# Fitting an antibody to a bacterial glutaredoxin

The site on this bacterial glutaredoxin mixes aromatic rings and aliphatic side chains with charged groups and exposed backbone. How can an antibody cover the greasy parts while compensating the polar ones for the water they lose?

Target sequence: MNPSDQTHSPGADPFDDGVDVLLVTSRACHLCEQAKDVLERLSGDYPLTWREVDMASSEGSAIVRSSRARFPPMIVVAGQFYGYGRLSEKKLRKDLERLMKET

The binder is an antibody Fv, with starting sequences: VH: QVQLVQSGAEVKKPGSSVKVSCKASGYTFTEYAIEWVRQAPGQGLEWMGIIAPYIGEADYNQRFKGRVTITADESTSTAYMELSSLRSEDTAVYYCARADYDGYGALDLWGQGTLVTVSS VL: DIVMTQTPLSLSVTPGQPASISCRSSQSLRQRLFFDKLHWYLQKPGQSPQLLIYEVSDRFSGVPDRFSGSGSGTDFTLKISRVEAEDVGVYYCMQITQIPFTFGQGTKLEIK

Here is the predicted structure of the unmutated complex.
Amino acid sequence: MNPSDQTHSPGADPFDDGVDVLLVTSRACHLCEQAKDVLERLSGDYPLTWREVDMASSEGSAIVRSSRARFPPMIVVAGQFYGYGRLSEKKLRKDLERLMKET
Amino acid sequence: QVQLVQSGAEVKKPGSSVKVSCKASGYTFTEYAIEWVRQAPGQGLEWMGIIAPYIGEADYNQRFKGRVTITADESTSTAYMELSSLRSEDTAVYYCARADYDGYGALDLWGQGTLVTVSS
Amino acid sequence: DIVMTQTPLSLSVTPGQPASISCRSSQSLRQRLFFDKLHWYLQKPGQSPQLLIYEVSDRFSGVPDRFSGSGSGTDFTLKISRVEAEDVGVYYCMQITQIPFTFGQGTKLEIK
């Protein structure tokens, strides 16, 4: 068994102290594609996992309603509404470093 | 060069409307919001509203009670602010500014301002 | 609406001396996990406003390190460690936590 092939496997990591990110997306959304690129780069530098949620889905529409966000993508970090629109790698990196320090 | 260029000064009568344009260049127009801020002579800054050009949706300061309409034209990279039912208190410099989308982002690029004078 | 209150509304400073401007919000701007959405702008005489500090303490590109911001919740401060002649103008804090976004009344900085 090659441990390097087990991304996101709970059995290979006895601690899960990483940050979970939800990216709420829509069709034909170039800012959503830019946000995916940012999250992929940050997952290489931080213990960050992320998944995409369609804003038309039941989970996605609930986030839209509760956040009052008006523009895709919408970003939820560690269960808290983070922001919407263009995702800044620099800003999120700074915020992640603050979050890691406080926990 | 990255800039926002606004339409020229206007003199208006009470009860009329004004439409100020804001042309973006040097960056991808649909990747940022445009916000409108005004400044009455000798006074501070007052936020009027925001538009996200890529979906054409706007939000407003309710203080203007539906007198303000903010629009955008992707094909010309231009945002517009229209203020109707003008009063003398609407005499101000009107600014457009680009918002970094980091949620409710900072205004990192400003137009030169458009003086609108409302007088009888 | 969140009311932003700046003090002082005006100050005169000898060149080379420090200056401090306070901004207080009528409601907490505190975010549990992230920096407060509070920005500072400078409007120099005859010019459009320009971004100075974003998210309480981050200097915008090209802003000298003599400018610093601090605070959280309801109380925020902009400091200039050594005032220079080019720093004259009106300083505004702005909250972007909720619509309508609001500015403080402004603090006019003059050189003595």

All structures and effects on binding described here are computed, and none has been measured in an experiment. Numbering runs sequentially along each chain. Antibody residues are marked heavy or light, and all other residues belong to the target. Each mutant is made from the baseline, the best design so far, and compared with it.

## 1. Heavy Tyr32→Thr

Problem: Heavy Tyr32 has no stable contact with the target. What happens if a small threonine takes its place?

Solution: The mutant is inferior by the score, so the start remains the baseline. No reliable bound arrangement emerges, leaving the cause unclear, although the ring may support its own loop.

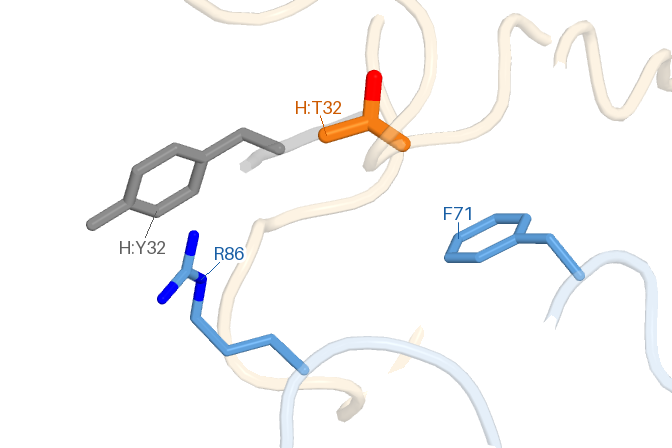
Heavy Tyr32→Thr, with the old side chain in gray, the new one in orange, and target Phe71 and Arg86 in blue. Each close-up shows one of several predicted models, with close polar atoms joined by dashes; the discussion ignores those that don't recur across predictions.

## 2. Heavy Ala33→Met

Problem: Heavy Ala33 also lacks a lasting target contact. How does a longer, flexible methionine fare?

Solution: It is predicted to bind far more tightly and becomes the baseline. Methionine rests against Phe71 and Tyr84, probably filling space beside their rings. Heavy Ile50 and heavy Glu57 also reach Phe71, and heavy Tyr54 meets His30, while heavy Glu31 loosens from Leu31.

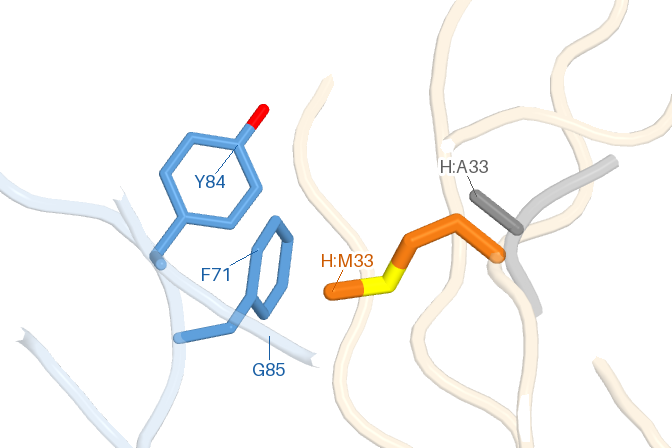
Heavy Ala33→Met beside target Phe71, Tyr84 and Gly85.

## 3. Heavy Tyr54→His and light Phe34→Val

Problem: Heavy Tyr54 touches His30 and Leu31 and hydrogen-bonds to the Pro72 backbone. Light Phe34 lies against Val77, Gln80, Tyr82 and Asp95. What follows from shrinking both?

Solution: The calculation strongly disfavors the pair, which is dropped. Histidine keeps Leu31 and the backbone bond but loses His30. Valine holds no steady contact, and light Gln31 loses a hydrogen bond to Gln80. Reduced packing at either site could be responsible.

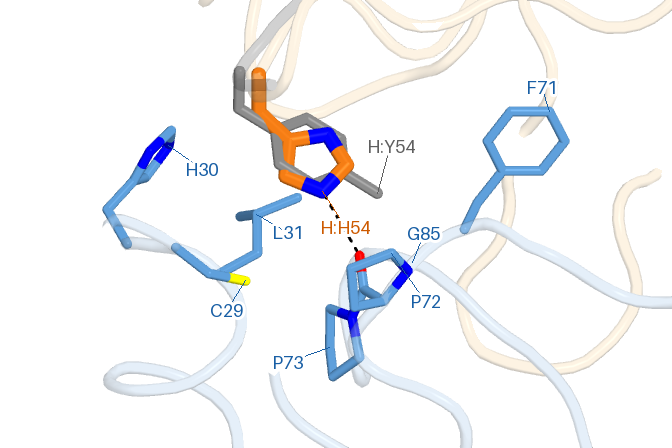
Heavy Tyr54→His with target His30, Leu31 and Pro72.

## 4. Heavy Tyr54→Phe and light Ile99→Leu

Problem: Heavy Tyr54, bonded to the Pro72 backbone, gives up its hydroxyl, while light Ile99, with no regular target partner, changes its branching. How much does this matter?

Solution: The mutant is far inferior by the score, and the baseline stands. Its position on the target is uncertain. The missing hydroxyl is a plausible cause, but the leucine may contribute.

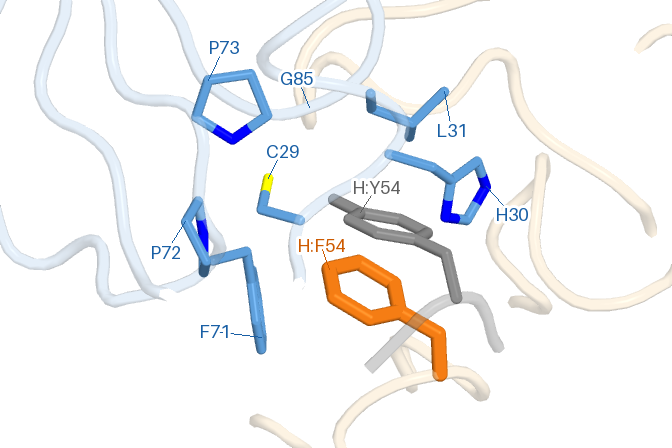
Heavy Tyr54→Phe with target His30, Leu31 and Pro72.

## 5. Heavy Asp100→Gln and light Phe34→Val

Problem: Heavy Asp100 hydrogen-bonds with Arg86, and light Phe34 covers the patch around Val77 and Tyr82. What do a neutral amide and a smaller hydrophobic group do?

Solution: Binding is predicted to be much weaker, and neither is kept. Glutamine finds no steady partner, valine retains only Tyr82, and neighboring contacts with Arg86, Gln80 and Ala78 disappear. Both substitutions may share the blame.

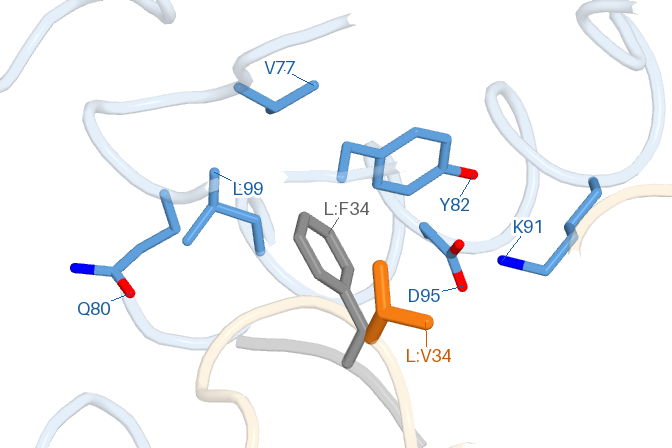
Light Phe34→Val among target Val77, Gln80, Tyr82 and Asp95.

## 6. Heavy Ala52→Glu

Problem: Heavy Ala52 sits against Phe71. How does glutamate suit this spot?

Solution: The substitution is computed to be highly unfavorable and is discarded. The complex cannot be modeled with confidence, perhaps because a long, charged side chain fits poorly where a methyl group meets a ring.

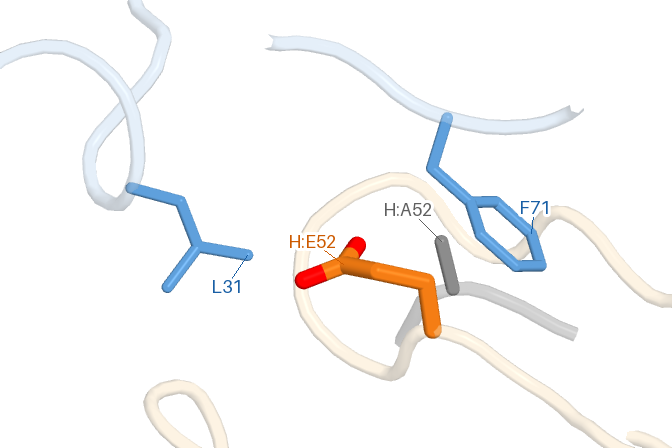
Heavy Ala52→Glu near target Leu31 and Phe71.

## 7. Light Gln31→Ser

Problem: Light Gln31 hydrogen-bonds to Gln80. What changes with a shorter polar residue?

Solution: The score hardly moves, and the baseline keeps glutamine. Serine also bonds to Gln80, which may explain the tie, although light Arg32 loses its bond to the Ala78 backbone.

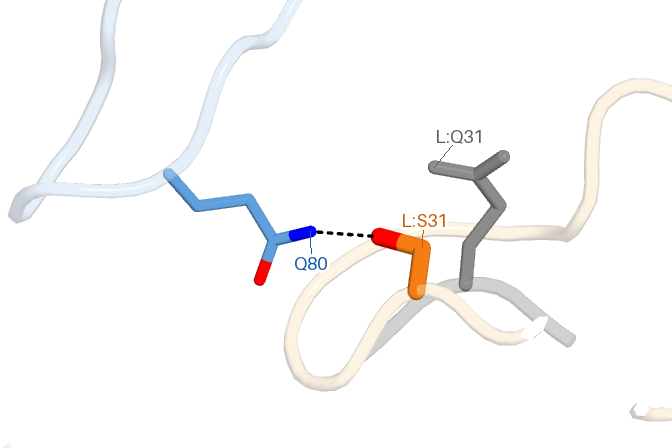
Light Gln31→Ser beside target Gln80.

## 8. Heavy Asp59→Trp and heavy Asp100→Gln

Problem: Heavy Asp59 forms a salt bridge with Arg70 and touches Phe71, while heavy Asp100 bonds with Arg86. What comes of replacing both acids?

Solution: The calculation disfavors this mutant, so both acids stay. The antibody docks differently, with tryptophan on Val64 and glutamine grazing Phe71. Removing the arginines' partners may undermine the original orientation.

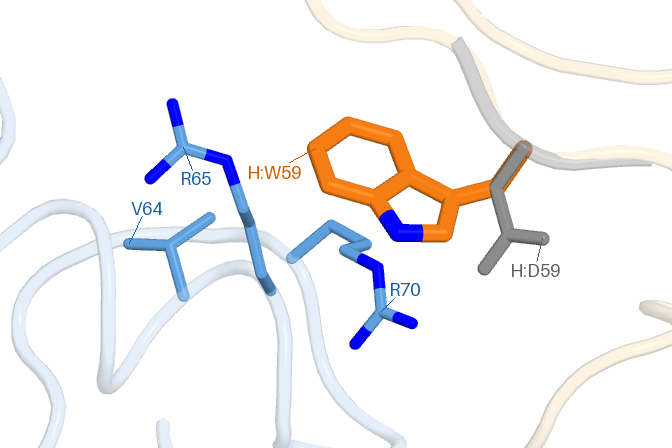
Heavy Asp59→Trp with target Val64, Arg65 and Arg70, the old binder superimposed on the new pose.

## 9. Heavy Glu31→Asp and heavy Tyr104→Ala

Problem: Heavy Glu31 only brushes His30, Leu31, Gln34 and Arg86, and heavy Tyr104 leans on Lys91. What is the effect of trimming both?

Solution: The pair is computed to be favorable and enters the baseline. Aspartate hydrogen-bonds to His30, while alanine still touches Lys91. The shorter acid may be better positioned and the ring dispensable, but their contributions cannot be separated.

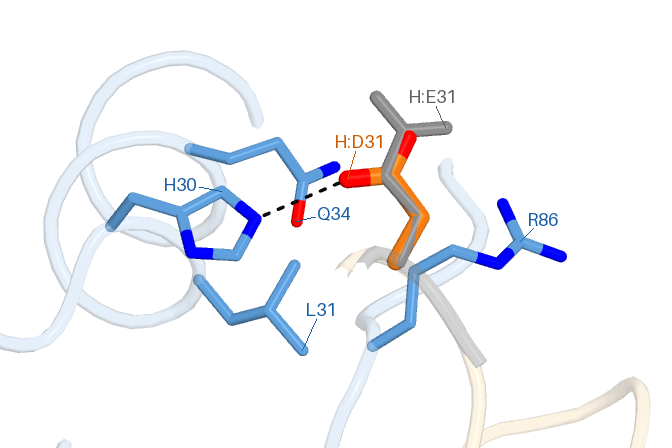
Heavy Glu31→Asp with target His30, Leu31, Gln34 and Arg86.

## 10. Heavy Tyr54→Ile

Problem: Heavy Tyr54 now contacts Cys29, His30, Leu31 and Pro72, still with its backbone bond. How does a branched aliphatic residue compare?

Solution: The mutant is predicted to bind far more weakly and is set aside. Isoleucine merely skims His30, the antibody shifts, and heavy Thr30 and heavy Asp31 lose their bonds to His30. This lone substitution suggests that tyrosine's ring and hydroxyl help position the surrounding region.

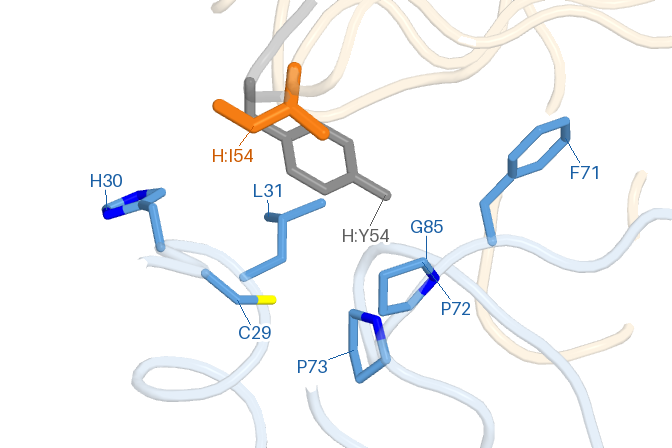
Heavy Tyr54→Ile with target Cys29, His30, Leu31 and Pro72.

## 11. Heavy Tyr101→Glu and light Phe35→Pro

Problem: Heavy Tyr101 grazes Arg86, and light Phe35 rests on Arg98. What happens when an acid and a proline replace these aromatics?

Solution: The mutant is superior by the score and becomes the baseline. Glutamate lies against Arg86, and heavy Asp102 gains a salt bridge to that arginine. Proline scarcely reaches Arg98, and light Gln31 loses its Gln80 bond. Better charge pairing is a likely reason, though proline could also help shape its loop.

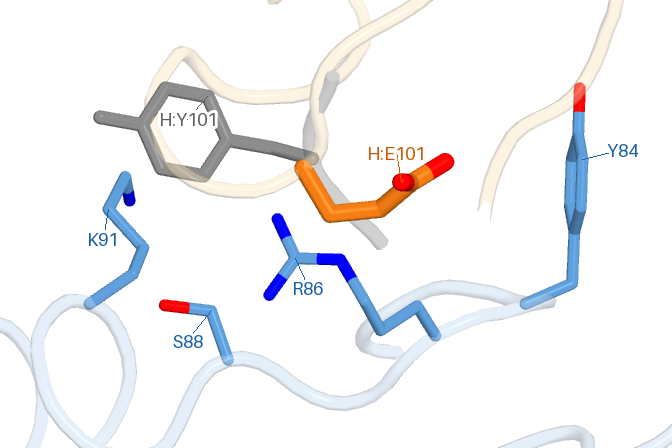
Heavy Tyr101→Glu with target Tyr84, Arg86, Ser88 and Lys91.

## 12. Light Asp58→Asn and light Ile99→Leu

Problem: Light Asp58 makes a salt bridge with Lys94, while light Ile99 has no persistent contact. What does neutralizing one and reshaping the other do?

Solution: Predicted binding is about the same, and the baseline is unchanged. Asparagine hydrogen-bonds to Lys94, possibly making up for the salt bridge, and leucine just brushes Arg68.

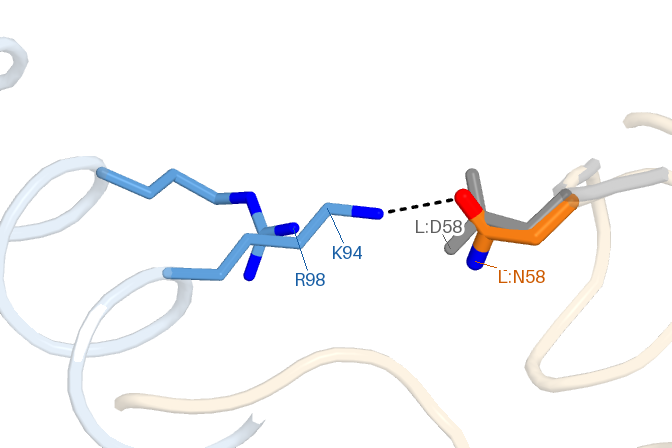
Light Asp58→Asn near target Lys94 and Arg98.

## 13. Heavy Asp31→Leu and heavy Tyr54→Met

Problem: Heavy Asp31 bonds to His30, and heavy Tyr54 touches His30 and Leu31 while bonding to the Pro72 backbone. How do nonpolar replacements perform?

Solution: They are strongly disfavored by the calculation and are not adopted. Leucine only grazes Arg86, and methionine keeps His30 and Leu31 but loses Pro72. The salt bridge from heavy Asp102 to Arg86 also goes. Nonpolar contact apparently cannot replace the lost polar bonds.

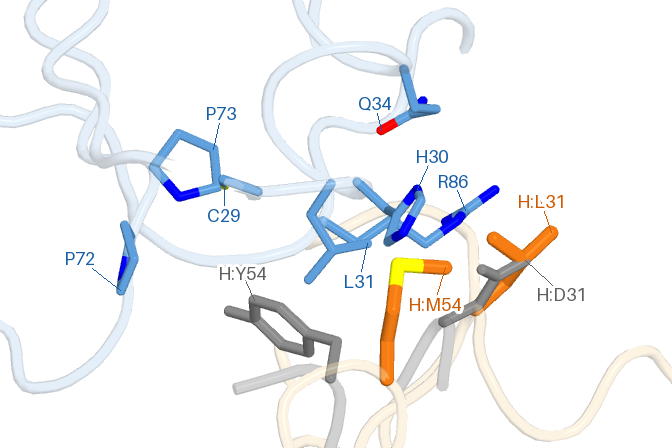
Heavy Tyr54→Met and heavy Asp31→Leu with target His30, Leu31, Pro72 and Arg86.

## 14. Heavy Met33→Arg and light Leu33→Trp

Problem: Heavy Met33 contacts Phe71 and Tyr84, and light Leu33 touches Phe15, Ala78, Gln80 and Leu99. What do larger residues capable of hydrogen bonding bring?

Solution: Much weaker binding is predicted, so the baseline holds. Arginine bonds to the Tyr84 backbone but leaves Phe71. Tryptophan retains most of the packing and bonds with Ala78 and Arg98. Heavy Asp100 and heavy Asp102 lose their salt bridges to Arg86, perhaps disturbed by the added positive charge, though tryptophan's bulk could also matter.

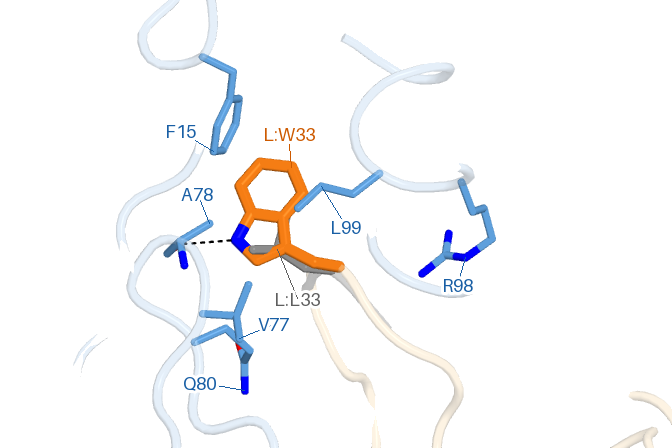
Light Leu33→Trp among target Phe15, Ala78, Gln80, Arg98 and Leu99.

## 15. Light Gln31→Ser

Problem: In the present baseline, light Gln31 only skims Gln80 and Phe81. How does serine do in this setting?

Solution: The calculation finds little difference, and glutamine stays. Serine grazes Gln80, and heavy Tyr32 loses contact with Arg86. The substituted position appears peripheral.

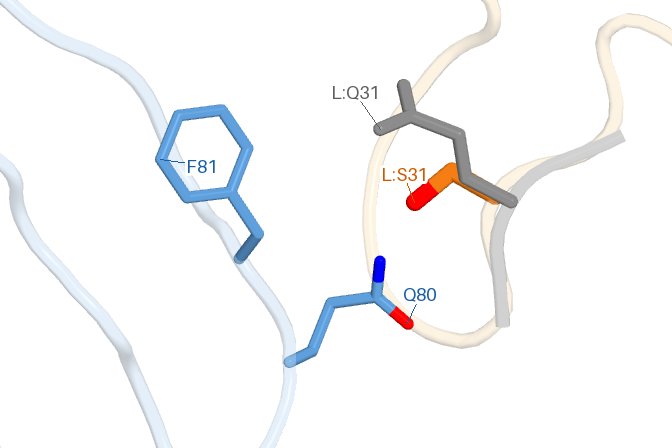
Light Gln31→Ser beside target Gln80 and Phe81.

## 16. Heavy Ile55→Tyr and heavy Asp102→Glu

Problem: Heavy Ile55 touches Pro72, while heavy Asp102 forms a salt bridge with Arg86 and a hydrogen bond with Ser88. What results from extending both?

Solution: This mutant is far inferior by the score and goes no further. The new tyrosine contacts Cys29 and takes over the Pro72 backbone bond, while heavy Tyr54 loses Leu31 and Pro72. Glutamate leaves Arg86 and Ser88 for Lys90. Either rearrangement could be costly.

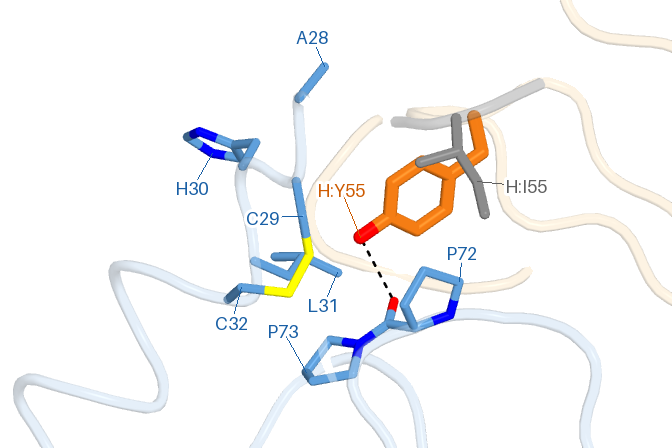
Heavy Ile55→Tyr with target Cys29, Leu31 and Pro72.

## 17. Light Leu33→Tyr

Problem: Light Leu33 lies against Phe15, Ala78, Gln80 and Leu99. What does an aromatic ring do here on its own?

Solution: The substitution is computed to be roughly neutral, and leucine is retained. Tyrosine touches the same residues, although light Arg32 loses its Ala78 bond. The patch seems to accept a ring without rewarding it.

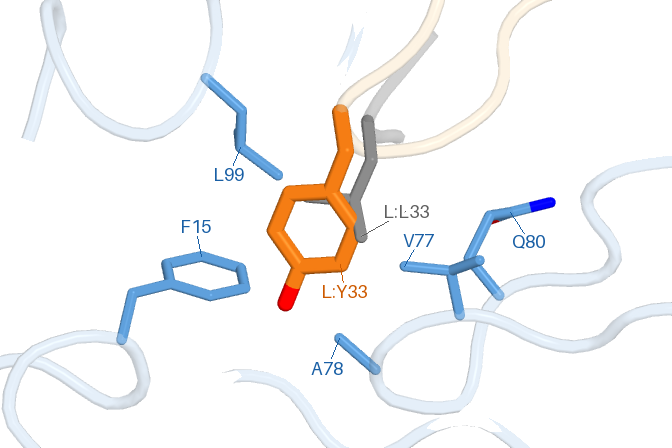
Light Leu33→Tyr among target Phe15, Ala78, Gln80 and Leu99.

## The resulting design

The best design overall carries heavy Glu31→Asp, heavy Ala33→Met, heavy Tyr101→Glu, heavy Tyr104→Ala and light Phe35→Pro. It is predicted to bind far more tightly than the start, and its interface is modeled with confidence.

Final sequences: VH: QVQLVQSGAEVKKPGSSVKVSCKASGYTFTDYMIEWVRQAPGQGLEWMGIIAPYIGEADYNQRFKGRVTITADESTSTAYMELSSLRSEDTAVYYCARADEDGAGALDLWGQGTLVTVSS VL: DIVMTQTPLSLSVTPGQPASISCRSSQSLRQRLFPDKLHWYLQKPGQSPQLLIYEVSDRFSGVPDRFSGSGSGTDFTLKISRVEAEDVGVYYCMQITQIPFTFGQGTKLEIK

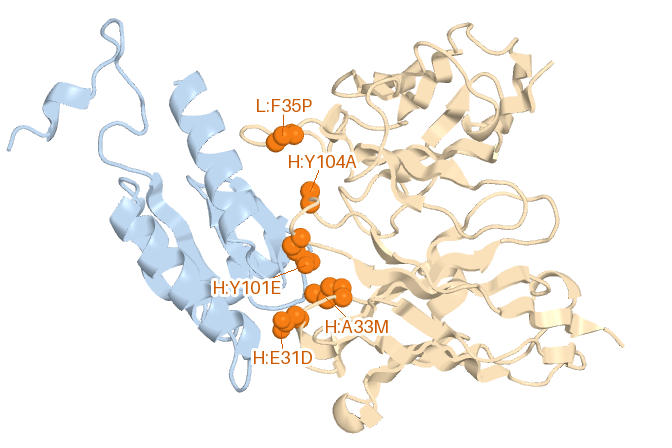
The final complex, with the target in pale blue, the binder in pale orange, and side chains that differ from the start as orange spheres.

## What this target wants

The predictions favor nonpolar packing around Phe71 and Tyr84, supplied by heavy Met33, the clearest single gain, with heavy Ile50 and a small heavy Ala52 against Phe71. They also favor heavy Tyr54, whose ring meets His30 and Leu31 while its hydroxyl reaches the Pro72 backbone. Every mutant lacking it fares much worse, although only isoleucine is tested alone.

Acids are favored around this core: heavy Asp31 at His30, heavy Asp59 at Arg70, and heavy Asp100, heavy Glu101 and heavy Asp102 at Arg86. Light Leu33 and light Phe34 cover a second patch around Gln80, which appears to need substantial hydrophobic side chains. These preferences rest mostly on paired substitutions and are less certain.

The calculations tolerate serine at light position 31, tyrosine at light position 33, and asparagine at light position 58 together with leucine at light position 99. They argue against charged residues at heavy positions 33 and 52, shrinking heavy Tyr32 or light Phe34, and adding bulk that gains new contacts at the expense of existing ones.